Side-chain replacements in a nanobody modelled against a YdhG-like protein

A lone aspartate supplied the only acidic side chain at the site examined here, a patch of helices and loops on a bacterial YdhG-like domain-containing protein. The binder was a nanobody of 115 residues, numbered sequentially along its chain. All structures and rankings were computed, so every statement about binding is a prediction and none rests on experiment.

Target sequence: MTSSPLPDIVVPAYDKYPAAIREKLLNLREMILDTAASIPAVGPIEEALKWGQPSFLTAKSKSGTTIRIDQVRENQGQYALYVHCQTNLLDQFRELYPTEFTYSGNRAILFNEKDNLATHALQHCISLALTYHLKKKQL

Starting nanobody: QVQLVESGGALVQPGGSLRLSCAASGFTGFILIDRWYRQAPGKEREWVAGMLNVIDETSYEDSVKGRFTISRDDARNTVYLQMNSLKPEDTAVYYCNVKSFREYWGQGTQVTVSS

The two are predicted to dock like this:
Amino acid sequence: MTSSPLPDIVVPAYDKYPAAIREKLLNLREMILDTAASIPAVGPIEEALKWGQPSFLTAKSKSGTTIRIDQVRENQGQYALYVHCQTNLLDQFRELYPTEFTYSGNRAILFNEKDNLATHALQHCISLALTYHLKKKQL
Amino acid sequence: QVQLVESGGALVQPGGSLRLSCAASGFTGFILIDRWYRQAPGKEREWVAGMLNVIDETSYEDSVKGRFTISRDDARNTVYLQMNSLKPEDTAVYYCNVKSFREYWGQGTQVTVSS
């Protein structure tokens, strides 16, 4: 059961997506929220729109960097998860999962609505973004 | 089907050591959190130790700090609990708990610390 209600501020963005894409983006949303809930140091997630895109912020904890999701309007059936371009996250994702995802530049993982998600790999990538500022040097 | 199988529970004298194992089968991919819980007779299940694998951070319940160590062997998909300086109050059924996309529990292994 999808149990996390959409905040009013993001509803208009989701309402404008084609139905199939909306369903996929809502699945991504639930995965991001569930991953955050599994990590106490992440704390509550603030959902907002950034450039019209549903965005997920660690505003209270400041544990991670912002995740954004959106459709890719240039390619029907394509959607994406975005991270901040000034992080090294996509380099990390490519090293960990060179064949599981299609990447674009230094900020995007690209998905096709017809493909199955590599769910465990994606959860790992989300957890890296949500904890981006928590990693400590090990002695 | 994902299964978690604990092993290593035994009867041991106070001051002894045991190493518990929790092998995951039917599972592939990244494990976000490994945890150990225990439940003594007549008590609620309590958290003992945890490992947040994304940042390699371990944590322990106060009464086991310095005596217990959680660790993971990724090649064998197995998490361990090394228990040293065991005390009678450590007597319990020990459960492993794994969080990935979903949360999984083992069936438990009995540890008894008695003369």

In the starting model, the nanobody's CDR1 lay against target Ser38, Ile39, His120 and His124. CDR2 reached target Ile39, Ser127, Leu128, Leu134 and Lys135, while CDR3 met the aspartate, Asp34, along with Ser38, Thr119 and Gln123. Each variant was made from the best design so far and compared with it.

1. I33F in CDR1, together with E57M in CDR2, ranked far lower. Binder Ile33 had rested against target Ser38, whereas Glu57 had no lasting contact. The variant could not be placed reliably on the target. An aromatic ring may have been too bulky beside the serine, but the two replacements were not separated.

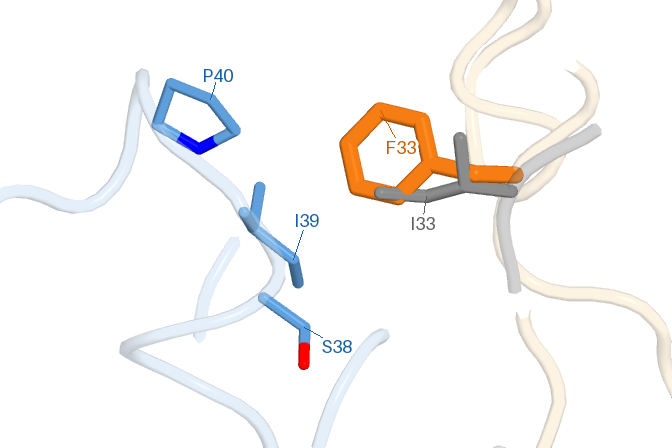
The I33F replacement near target Ser38, Ile39 and Pro40, with the old side chain in gray, the new one in orange and target residues in blue. The close-ups each come from a single predicted structure, whose polar contacts are dashed; the discussion ignores those that don't recur across predictions.

2. K99R in CDR3 ranked lower. Binder Lys99 had formed a salt bridge with target Asp34 and leaned on Ser38; with arginine, the binding geometry became uncertain. Because the positive charge was retained, the broader, longer side chain may simply have fitted less well.

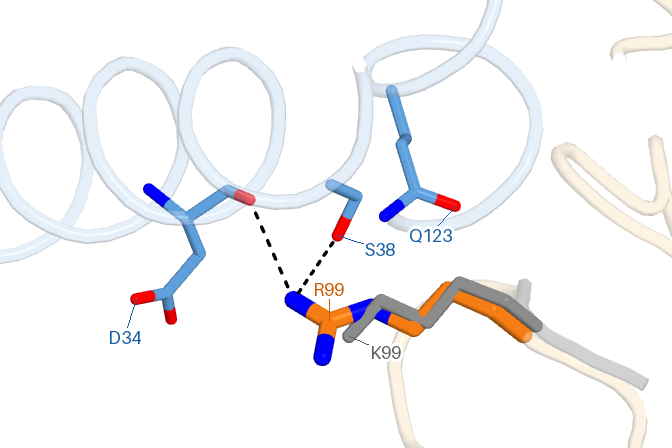
K99R beside target Asp34, Ser38 and Gln123.

3. The CDR2 pair L52A and V54A ranked far lower. Binder Leu52 had contacted target Ile39, and Val54 had covered target Ser127 and Leu128. No dependable complex emerged, probably because two methyl groups left too little nonpolar surface, although the share of each replacement was unknown.

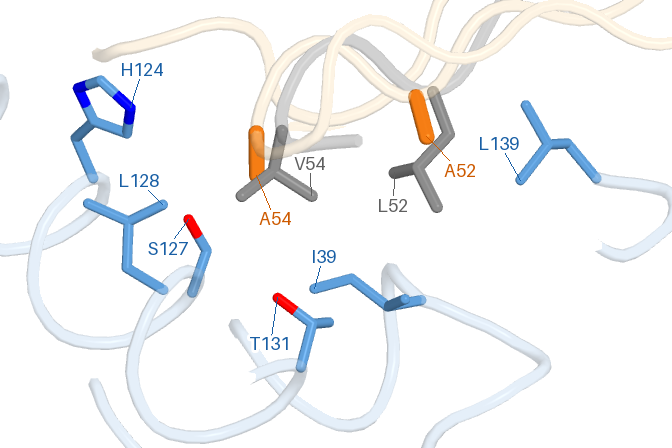
L52A and V54A near target Ile39, Ser127 and Leu128.

4. Combining F30Y in CDR1 with K99E in CDR3 gave a variant that ranked far lower and had no well-defined placement. Binder Phe30, which had lain against target His124, gained a hydroxyl, while the salt-bridge partner of target Asp34 became an acid. Charge repulsion was a plausible cause, but the tyrosine could also have contributed.

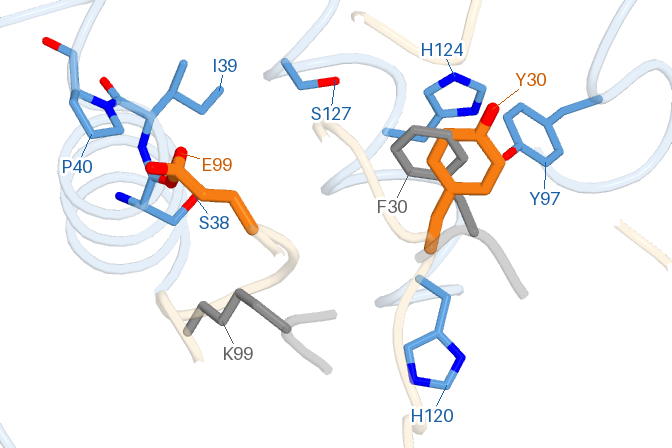
F30Y and K99E, with target Ser38, His120 and His124 among the residues drawn.

5. L32S in CDR1 and I55Y in CDR2 together ranked far lower. Binder Leu32 had touched target Ile39, and Ile55 had fitted against target Leu134 and Lys135. The new arrangement was unresolved. Either the small polar serine or the large tyrosine might have disrupted this nonpolar packing.

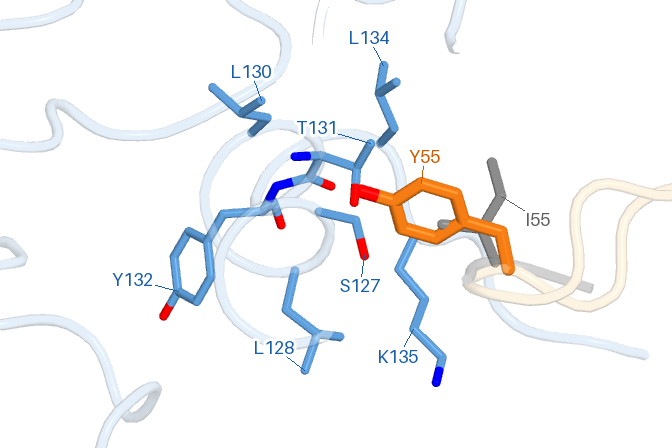
I55Y near target Thr131, Leu134 and Lys135, with the variant laid onto the earlier design's pose.

6. With F27M and F30I, both in CDR1, the nanobody ranked far lower. Binder Phe27 and Phe30 had rested on target His120 and His124, respectively, and their replacements gave no trustworthy model. Both positions stayed hydrophobic, suggesting that a flat ring mattered against at least one histidine.

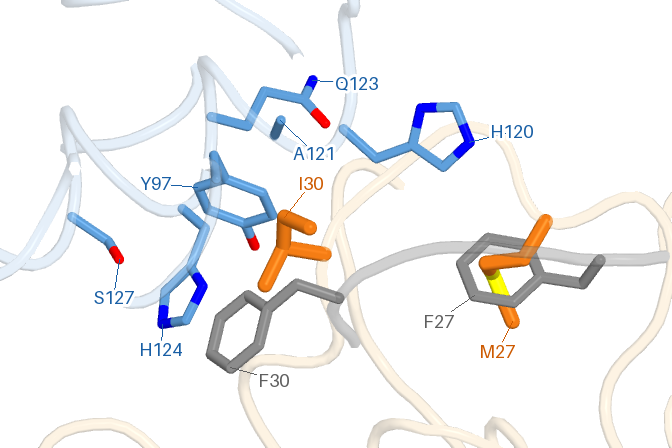
F27M and F30I near target His120, Gln123 and His124.

7. I33N in CDR1, together with L52V in CDR2, ranked far higher and became the best design so far. Where isoleucine had only touched target Ser38, binder Asn33 hydrogen-bonded to its backbone, and the shorter Val52 still reached target Ile39. Binder Leu32 gained target Thr35 and Ser38, Ile55 exchanged target Lys135 for Thr131, and Lys99 left Ser38. The nanobody appeared to have settled differently, though neither replacement could be credited alone.

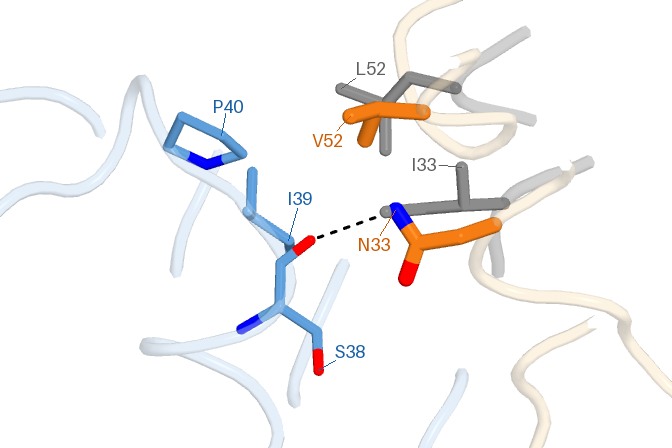
I33N and L52V beside target Ser38, Ile39 and Pro40.

8. I55F in CDR2 ranked far lower. Binder Ile55 had sat against target Thr131 and Leu134, but phenylalanine left the complex poorly determined. This single replacement suggested that the space did not accommodate an aromatic ring, consistent with the earlier variant carrying tyrosine there.

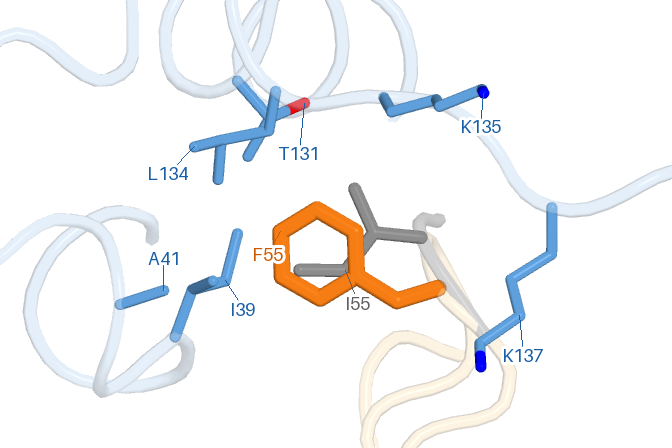
I55F near target Thr131, Leu134, Lys135 and Lys137.

9. T28N in CDR1 left the ranking essentially unchanged and was not kept. Both threonine and asparagine merely grazed target His120, so exchanging these small polar binder side chains presumably had little to alter.

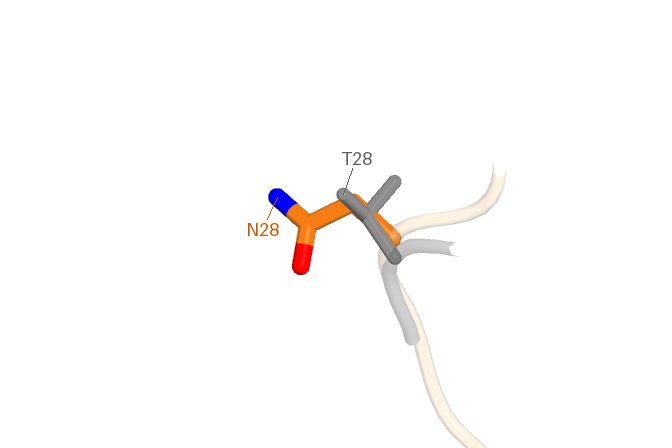
T28N, with no target residue close enough to be drawn.

10. D56L in CDR2 ranked higher and was carried forward. Binder Asp56 had lain against target Lys137 without a salt bridge. Leucine kept that contact and added target Leu139, while binder Ile55 gained a main-chain hydrogen bond with Lys137. Lysine has a long hydrocarbon stem, which, with the nearby leucine, probably offered a good surface for a nonpolar partner.

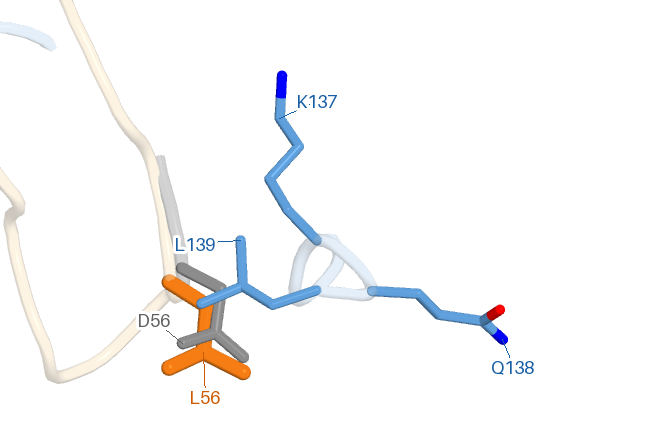
D56L beside target Lys137, Gln138 and Leu139.

11. The CDR2 replacement I55V ranked lower. Valine still met target Thr131 and Leu134 and also touched Lys136, but the main-chain hydrogen bond with target Lys137 disappeared. Binder Phe27 also lost target His120. Removing one carbon may have shifted the nanobody enough to affect both parts of the site.

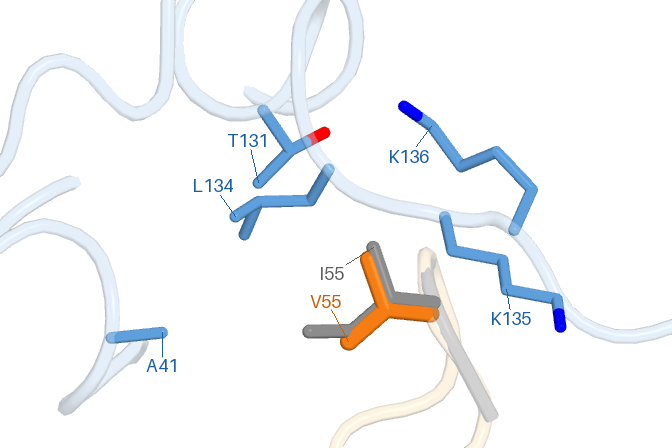
I55V near target Thr131, Leu134 and Lys136.

12. Pairing N33P in CDR1 with L56Y in CDR2 ranked far lower and yielded no credible docking. Proline could not donate the hydrogen bond that binder Asn33 had made to the backbone of target Ser38, and tyrosine put a larger ring where Leu56 had met target Lys137 and Leu139. Either could have been responsible.

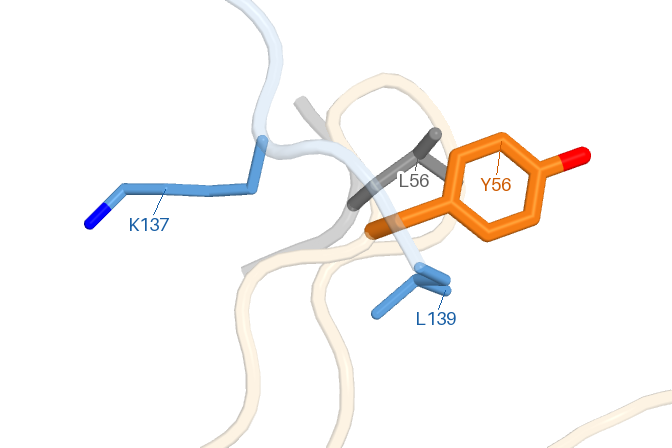
L56Y near target Lys137 and Leu139, with the variant laid onto the earlier design's pose.

13. G29Q and F30A in CDR1 ranked far lower. Binder Gly29 had only brushed target His120, while Phe30 had covered target His124; the variant's position on the target was indeterminate. Loss of the ring was a likely factor, but replacing a flexible glycine could also have reshaped the loop.

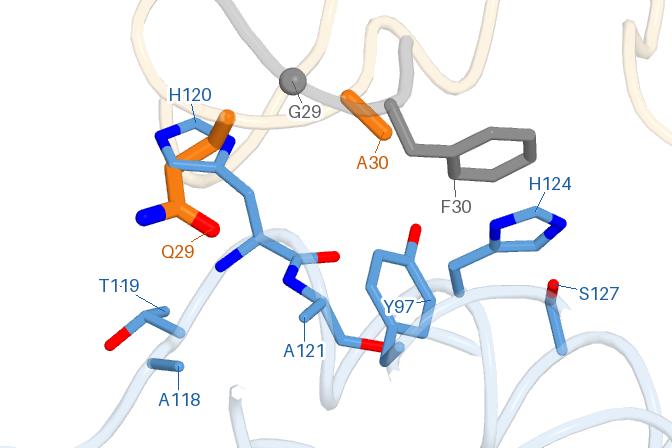
G29Q and F30A near target His120 and His124, with the variant laid onto the earlier design's pose.

14. The CDR3 pair S100I and F101V ranked higher and became the best design so far. Both original binder residues had made backbone hydrogen bonds to target Gln123, and Phe101 had contacted target Met31 and Thr119. Those hydrogen bonds were lost: Ile100 only skimmed target His120 and Gln123, and Val101 lay against Thr119 and His120. The contacts did not clearly explain the gain.

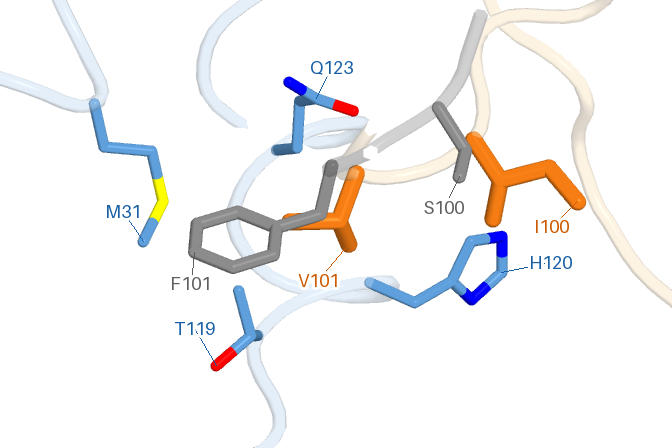
S100I and F101V near target Met31, Thr119, His120 and Gln123.

15. V52L and L56D, which restored two starting residues in CDR2, ranked far lower. Binder Leu52 still touched target Ile39, but Asp56 held neither target Lys137 nor Leu139, and binder Leu32 lost target Thr35, Ser38 and Gln123. The result agreed with the earlier preference for leucine at position 56. It also hinted that the shorter valine at 52 let Leu32 seat more closely, although no variant isolated that effect.

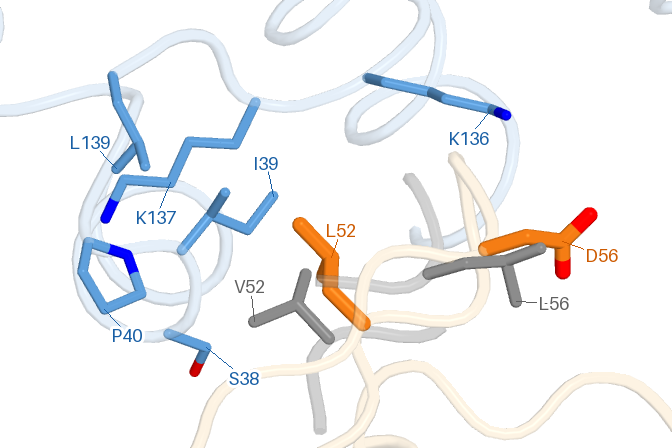
V52L and L56D near target Ile39, Lys137 and Leu139.

The best design overall was variant 14, carrying I33N, L52V, D56L, S100I and F101V. It ranked far higher than the starting nanobody, and its interface was predicted with confidence.

Final nanobody: QVQLVESGGALVQPGGSLRLSCAASGFTGFILNDRWYRQAPGKEREWVAGMVNVILETSYEDSVKGRFTISRDDARNTVYLQMNSLKPEDTAVYYCNVKIVREYWGQGTQVTVSS

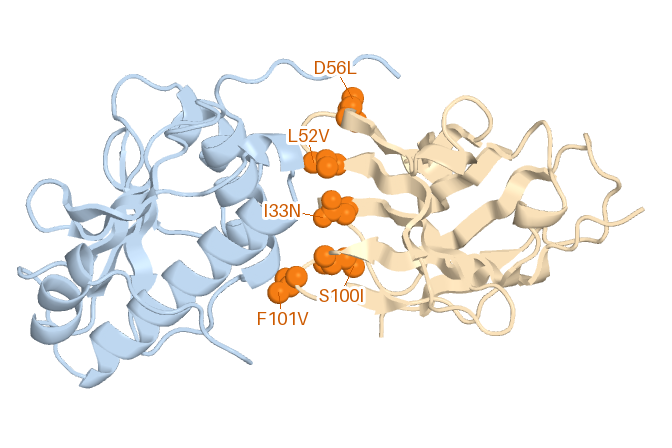
The whole final complex, with the target in pale blue, the binder in pale orange and the side chains that differ from the start as orange spheres.

The predictions favored closely sized aliphatic side chains across CDR2: Val52 on target Ile39, Val54 on Ser127 and Leu128, Ile55 on Thr131 and Leu134, and Leu56 on Lys137 and Leu139. Single replacements supported the last two most directly. In CDR1, the favored arrangement placed Phe27 and Phe30 against target His120 and His124, Leu32 across target Thr35, Ser38, Ile39 and Gln123, and a hydrogen-bond donor, Asn33, at the Ser38 backbone, although these positions were changed only in pairs. In CDR3, it paired Lys99 with target Asp34 and set the compact Val101 against target Thr119 and His120.

The clearest choices to avoid, according to the models, were phenylalanine or valine at binder position 55, arginine at 99, and aspartate at 56 despite the nearby target lysine. With less certainty, they also argued against an acid facing target Asp34, trimming positions 52 and 54 to alanine, and removing the aromatic rings that faced the target's histidines.